Changing a nanobody against a VapC toxin

The target was a VapC family toxin from a type II toxin-antitoxin system of the PVC group.

Target sequence: MILIDSTKYITWMRQGRNPVALLVPSLTTGELLTCGIVRIEVLRGVIKPKAKAELTRFFDIIPEIPLTSVLLREAAELAWTLDRQGQVLPLSDLIIATCAKRAGATVITEDLHFRQIPGLKLRADL

Starting nanobody, numbered sequentially along its chain: QVQLVETGGGSVQAGDSLTLSCAASERLSNMVKLGWYRQVPGKEREPVAALLVKYDYSNYADSVEGRFTISRDNAKNTMYLRMSSLKPEDTAVYYCAAIVRGPSGEETQYWGQGTQVTVSS

Predicted complex (target, then binder):
């Protein structure tokens, strides 16, 4: 199972590549997961209506890890622990990481903050 | 409580360039999203350019891509819209906007008052 972080979507879009086309193989094999934070961060940066509509339809068919009260409590515990170690991470990264840990998923990311999270599986590329 | 103030609007000829400025009362590096919008009388306000601060990622409407550039100067707490190759169709009131995360995590969108840009043929 893999969870694609917002940094990968943004990098592909900046390069003029279509994230939907790149991720269809992973969706087809059943490996692909997402979470609501990634959906929000990616979609809010898109102005072009056709690109927004395509990405919306794509996110709607990816299995999504729900942002429950239990998950958010776990993210709060993670944040508290890391803060005491002097490792302050963005809120979005803490939630994405907690989603991935609950699902046993590898995070595909360019964000070095994720390296600070114990037990998180990370990869730079598909 | 965040104040945004646009400057740099005015009247120009088709083909000219113009740069809009938007000074913010808070640090731009603490914001979620920066943007420029425009409105023609009788139509809805439409997005022109946006910048996701965390990713330093800019995106543009099709009608302005290649001609307009959103940028920022964090030291001056100012964002810019550099407009080149202006067309009469670019005539509008231009608004800067920012999404700011508050101390309790709430996100609020703030708007400037708008500045008129008029492009004569």
């Amino acid at each position: 199972m893999i969870l694609i972080d917002s940094t990968k979507y943004i990098t592909w879009m900046r390069q003029g590549r279509n994230p939907v086309a790149l991720l269809v193989p992973s969706l087809t094999t059943g490996e692909l997961l997402t979470c609501g934070i990634v959906r929000i961060e990616v979609l809010r940066g898109v102005i072009k209506p056709k690109a927004k509509a395509e990405l919306t339809r794509f996110f709607d068919i990816i299995p999504e890890i729900p942002l429950t009260s239990v998950l958010l409590r776990e993210a709060a515990e993670l944040a508290w622990t890391l803060d005491r170690q002097g490792q302050v991470l963005p809120l979005s990264d803490l939630i994405i990481a907690t989603c991935a840990k609950r699902a046993g998923a590898t995070v595909i990311t360019e964000d070095l903050h994720f390296r600070q999270i114990p037990g998180l599986k990370l990869r730079a590329d598909l | 409580q965040v104040q945004l103030v646009e400057t740099g609007g005015g009247s120009v000829q088709a083909g000219d360039s113009l740069t809009l400025s938007c000074a913010a009362s808070e640090r731009l590096s603490n914001m979620v999203k920066l943007g420029w919008y425009r409105q023609v009388p009788g139509k809805e306000r439409e997005p022109v350019a946006a910048l996701l601060v965390k990713y330093d990622y800019s995106n543009y409407a099709d009608s302005v891509e290649g001609r307009f550039t959103i940028s920022r100067d964090n030291a001056k707490n100012t964002m810019y819209l550099r407009m080149s190759s202006l067309k009469p169709e670019d005539t509008a009131v231009y608004y800067c906007a920012a999404i700011v995360r508050g101390p309790s995590g709430e996100e609020t969108q703030y708007w400037g008052q708008g500045t008129q840009v008029t492009v004569s043929s």

Every structure and effect described here was predicted by a model, and none was checked by experiment.

The first trial was Lys33Arg, in the nanobody's CDR1, where the lysine made a hydrogen bond to the backbone of target Arg44. Predicted affinity decreased, so the starting design remained the incumbent, the best so far. The variant could not be placed reliably on the target. Arginine kept the positive charge, but its broader tip may have suited that backbone bond less well.

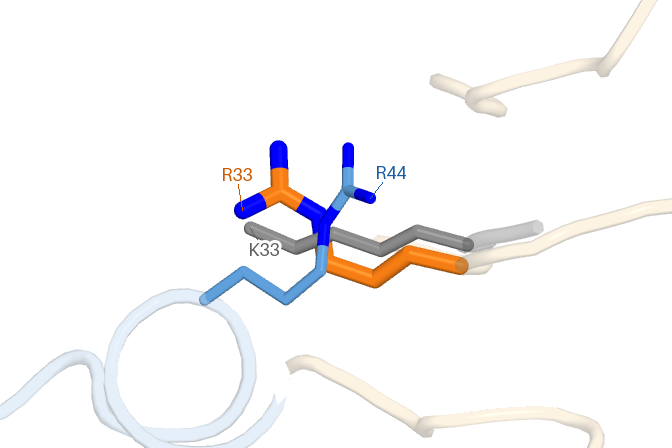
Lys33Arg beside target Arg44, with the old side chain in gray, the new one in orange and the target in blue. In every panel, a dashed line is a polar contact in that particular model; the text goes by what most predictions agree on, which may be fewer bonds.

Next came Tyr55Phe in CDR2. The tyrosine lay against target Ser6, Thr7, Ile10 and Glu41, hydrogen bonded to Glu41, and used its backbone to bond to Arg14. This change was expected to help, and it was carried forward. Phenylalanine kept the packing and the backbone bond, losing only the bond to Glu41. The ring apparently did the useful work, and the hydroxyl may not have repaid the cost of leaving water.

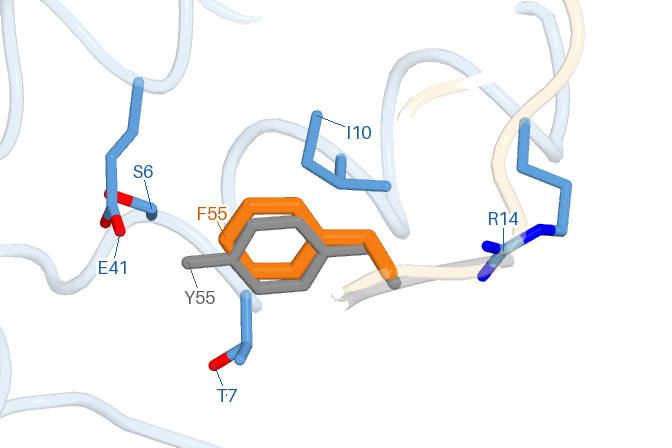
Tyr55Phe among target Ser6, Thr7, Ile10, Arg14 and Glu41.

In CDR3, Glu107Tyr replaced a glutamate that formed a salt bridge with target Arg44. Predicted affinity decreased sharply against the new incumbent, and no dependable complex emerged. A neutral ring could not balance the arginine's charge, which was probably the trouble, though its bulk may also have mattered.

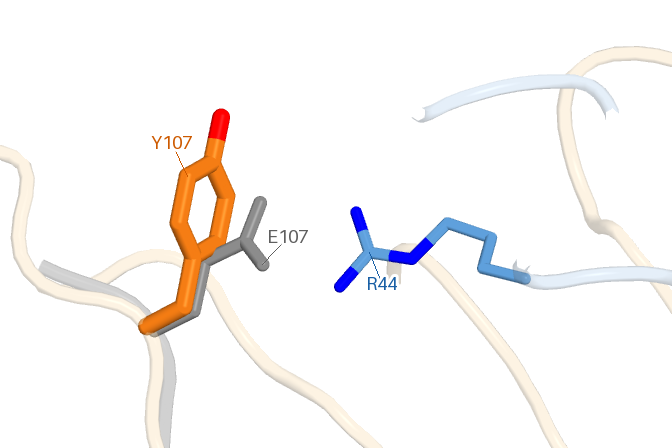
Glu107Tyr beside target Arg44.

Val32Leu lengthened a CDR1 side chain that only grazed target Arg44. It was expected to hurt. Leucine made equally little contact, so the interface offered no clear explanation. Perhaps the compact valine supported the loop's shape better.

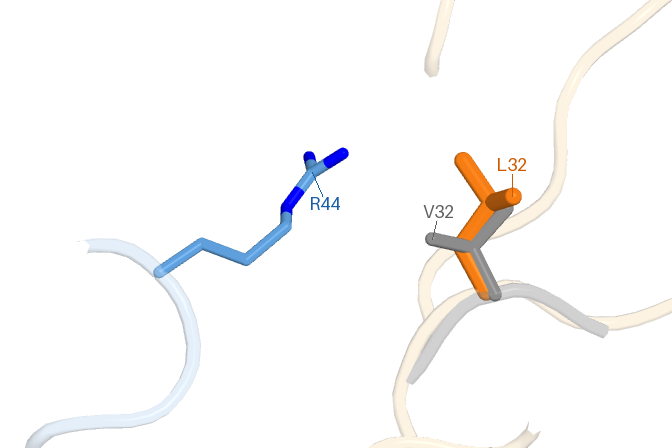
Val32Leu near target Arg44.

Back in CDR2, Asp56Tyr replaced an aspartate at the fringe of target Arg14. Predicted affinity decreased. The tyrosine also scarcely reached that arginine, leaving the cause uncertain. One possibility was the loss of a longer-range attraction between opposite charges.

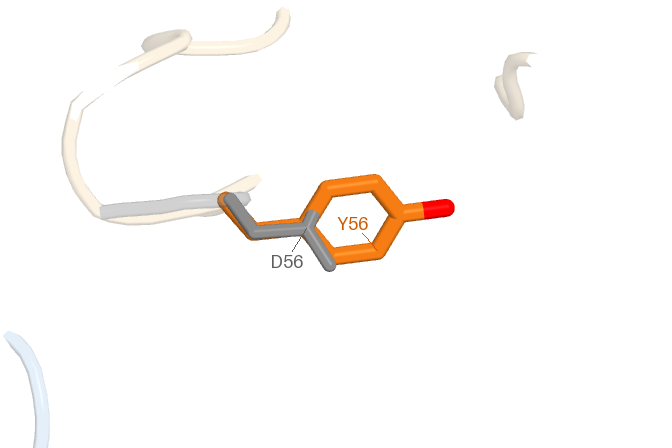
Asp56Tyr, with no target residue close enough to be drawn.

One position along, Tyr57Ile changed a ring that, in the incumbent, rested on target Ile10, Met13 and Arg14. This was expected to hurt badly, and the model found no convincing way to seat the variant. Isoleucine was hydrophobic too, but its short, branched shape probably could not cover this stretch of helix as a flat ring did.

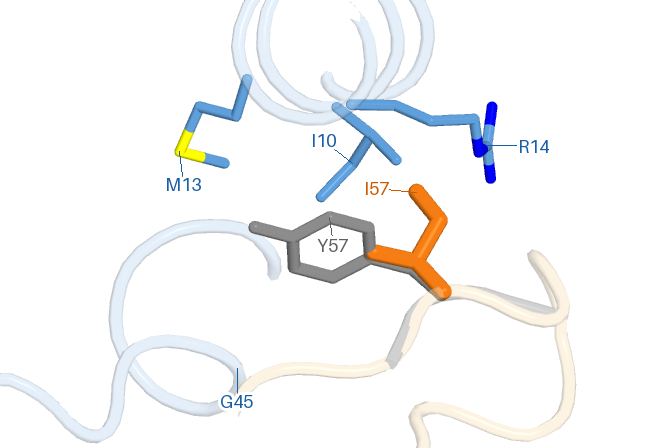
Tyr57Ile laid onto the earlier design's pose, with target Ile10, Met13, Arg14 and Gly45.

Val32Trp put an indole ring in place of the CDR1 valine that brushed target Arg44. The result was a large decrease in predicted affinity, with no trustworthy structure to inspect. Since tryptophan fared worse than leucine, the position seemed to have little tolerance for added bulk.

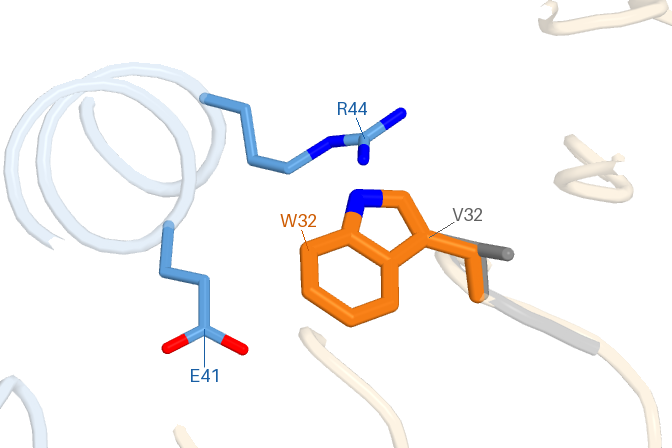
Val32Trp laid onto the earlier design's pose, near target Glu41 and Arg44.

Tyr57Glu exchanged the ring lying on target Ile10, Met13 and Arg14 for an acidic side chain. Predicted affinity decreased steeply, and the binding arrangement was left uncertain. Glutamate could in principle have paired with Arg14, but a charge beside isoleucine and methionine was probably a poor substitute for aromatic packing.

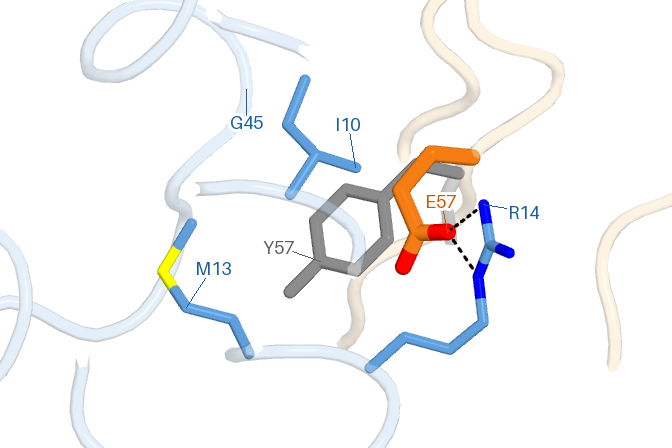
Tyr57Glu with target Ile10, Met13, Arg14 and Gly45.

Leu52Gln, also in CDR2, replaced a leucine that sat against target Arg44 and Gly45. Predicted affinity was essentially unchanged, and the incumbent kept its leucine. Glutamine still touched Gly45 and traded the Arg44 contact for a hydrogen bond to the backbone of target Glu41. The gain and the loss plausibly cancelled.

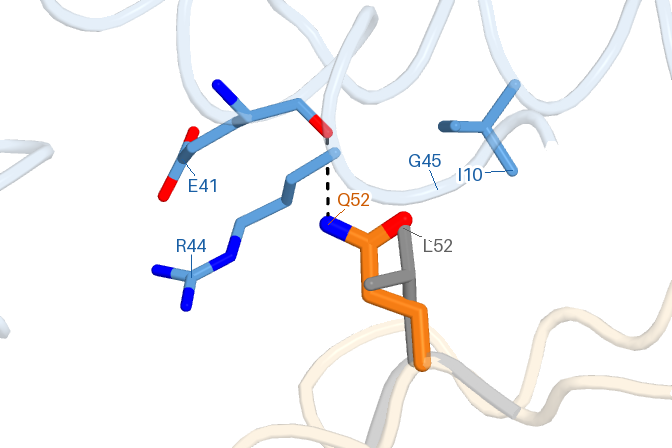
Leu52Gln among target Ile10, Glu41, Arg44 and Gly45.

Asn59Trp altered a CDR2 asparagine that both touched target Ile47 and hydrogen bonded to its backbone. The change was expected to hurt greatly. Its new contacts could not be established, but tryptophan likely failed to reproduce the small amide's fit and crowded the target loop.

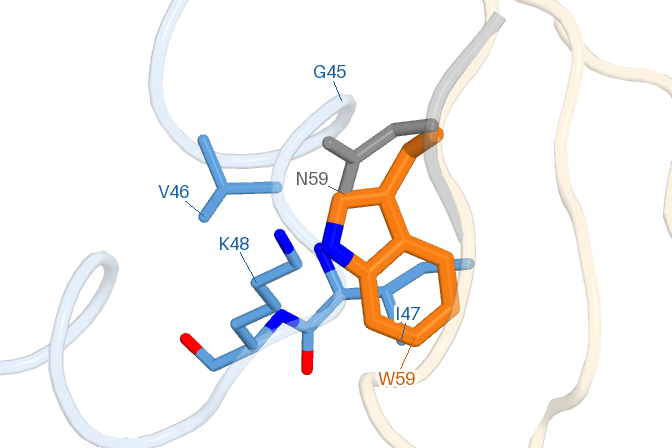
Asn59Trp laid onto the earlier design's pose, with target Gly45, Val46, Ile47 and Lys48.

Lys33Phe returned to the CDR1 lysine that bonded to the backbone of target Arg44. Predicted affinity decreased by a wide margin, and the variant had no well-defined placement. Phenylalanine offered neither a charge nor a side-chain hydrogen bond donor. Together with the arginine result, this suggested that both lysine's amino group and its slender shape mattered.

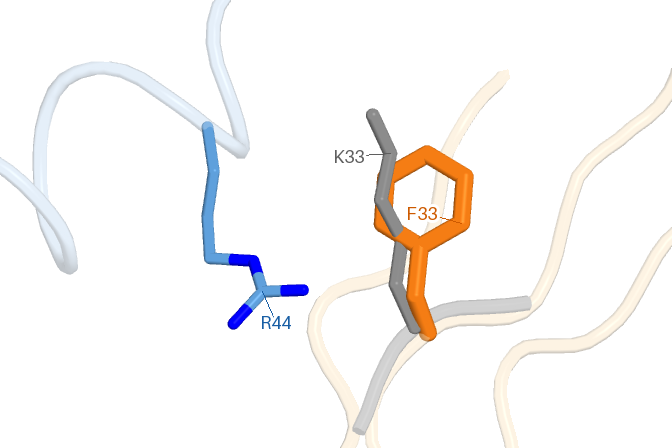
Lys33Phe beside target Arg44.

Ala50Tyr enlarged a CDR2 residue whose methyl group touched target Ile47. Predicted affinity increased, and the change joined Tyr55Phe in the incumbent. The tyrosine spread across target Gly45, Val46 and Ile47, while the nanobody's Asn59 lost its hydrogen bond to the Ile47 backbone. Broader coverage of this largely nonpolar stretch apparently outweighed that loss.

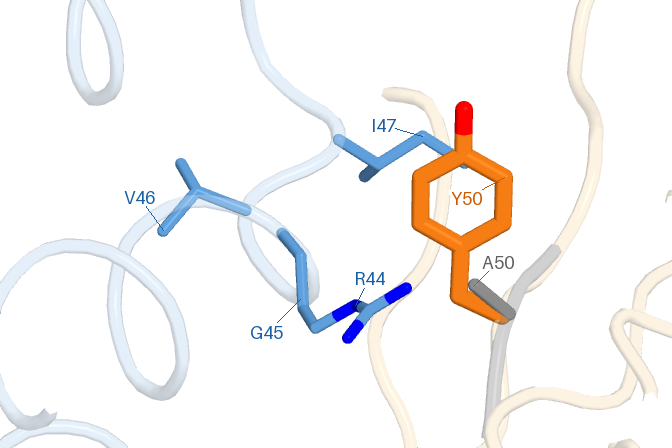
Ala50Tyr with target Arg44, Gly45, Val46 and Ile47.

On that background, Tyr57Asn put a small amide where the ring met target Ile10, Met13 and Arg14. It was expected to hurt. Asparagine reached only Ile10, and the nanobody's Asn59 also lost its packing against target Ile47. The smaller, polar side chain probably left too much of the helix uncovered.

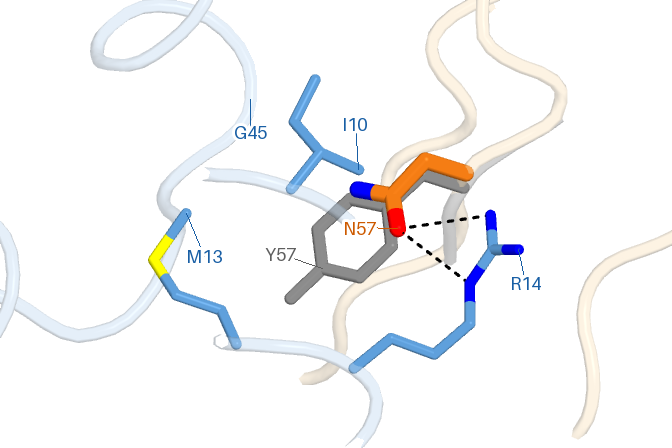
Tyr57Asn with target Ile10, Met13, Arg14 and Gly45.

Val32Gln revisited the CDR1 valine, which in this incumbent rested more closely against target Arg44. Predicted affinity decreased. Glutamine made only glancing contact with Arg44, and the nanobody's Arg101 no longer sat close to that same positive residue. Separating like charges might have been useful, but it evidently was not enough. As with leucine and tryptophan, a longer side chain seemed a poorer fit than valine.

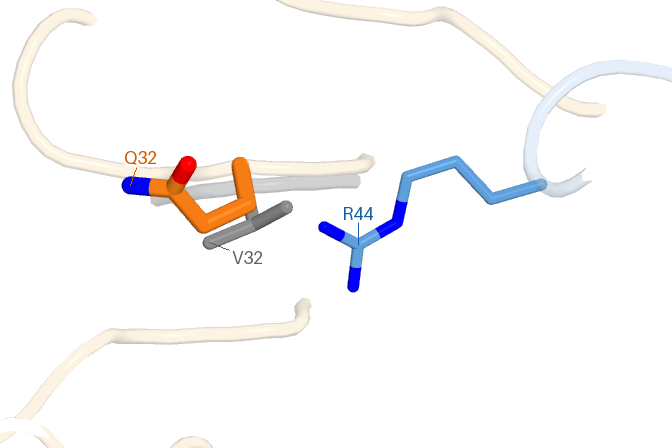
Val32Gln near target Arg44.

Tyr57Ile was then tried with Tyr50 in place, again replacing the ring on target Ile10, Met13 and Arg14. Once more it was expected to hurt severely, and no credible complex was found. The added packing at nanobody position 50 apparently could not make up for losing this ring.

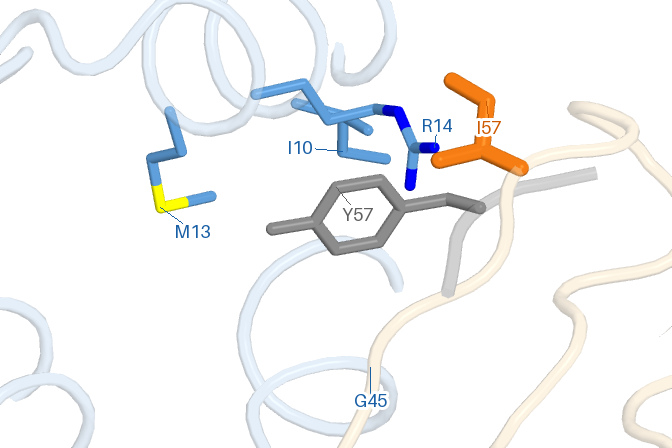
Tyr57Ile with target Ile10, Met13, Arg14 and Gly45.

Tyr57Trp swapped the same tyrosine, still against target Ile10, Met13 and Arg14, for a larger aromatic. Predicted affinity increased, making this the new incumbent. Tryptophan kept Ile10 and Met13, gave up packing against Arg14, and reached target Val42 and Gly45. Meanwhile the nanobody's Asp56 gained a backbone hydrogen bond to Arg14. The wider ring probably helped by bridging nonpolar surfaces on two helical segments, consistent with the losses from every nonaromatic replacement.

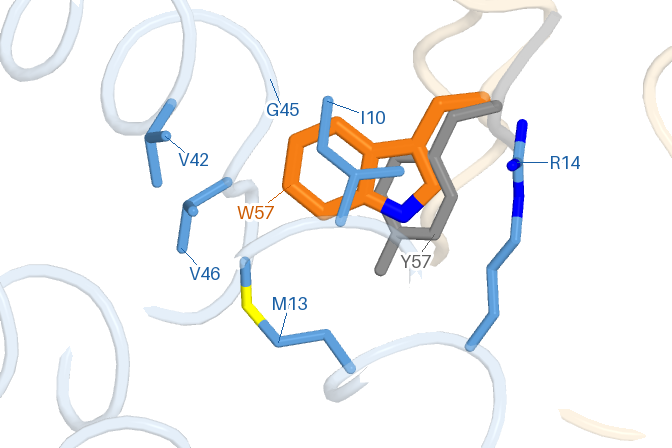
Tyr57Trp among target Ile10, Met13, Arg14, Val42, Gly45 and Val46.

The best design overall was therefore Ala50Tyr + Tyr55Phe + Tyr57Trp, with all its changes in CDR2. Its predicted affinity was far higher than that of the start, and its interface was modelled with confidence.

Final sequence: QVQLVETGGGSVQAGDSLTLSCAASERLSNMVKLGWYRQVPGKEREPVAYLLVKFDWSNYADSVEGRFTISRDNAKNTMYLRMSSLKPEDTAVYYCAAIVRGPSGEETQYWGQGTQVTVSS

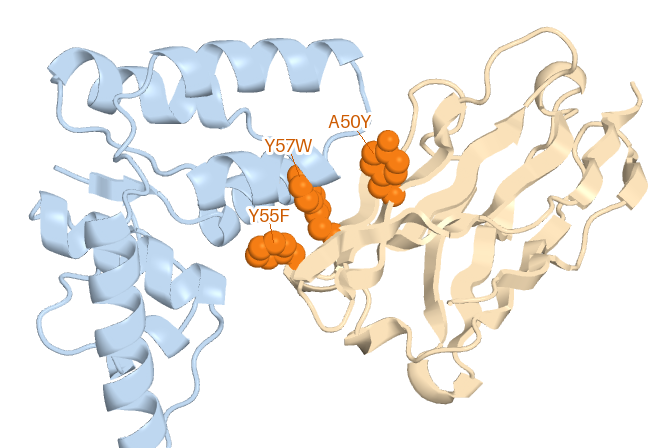
The whole final complex, with the target in pale blue, the nanobody in pale orange and the side chains that differ from the start as orange spheres.

So what did this target want from a binder? Above all, the predictions favored aromatic packing from CDR2: tyrosine at position 50 against target Val46 and Ile47, phenylalanine at 55 against Ser6, Thr7, Ile10 and Glu41, and tryptophan at 57 across Ile10, Met13, Val42 and Gly45. Position 52 accepted either leucine or glutamine.

Around those rings, the predictions favored keeping the nanobody's polar contacts. Lys33 bonded to the backbone of target Arg44, Glu107 paired with its charge, and Asn59 ended up bonded to the backbone of target Gly45. The final model also had salt bridges from nanobody Lys54 to target Glu41 and from nanobody Asp62 and Glu65 to target Lys48, along with framework Pro47 against target Ile47, although no trial tested their importance.

The changes to avoid in the binder, according to the predictions, were removing the ring at 57, lengthening Val32, replacing Lys33 even with arginine, and putting aromatics in place of Asp56, Asn59 or Glu107. Larger rings were expected to help only at positions where they extended an existing nonpolar contact.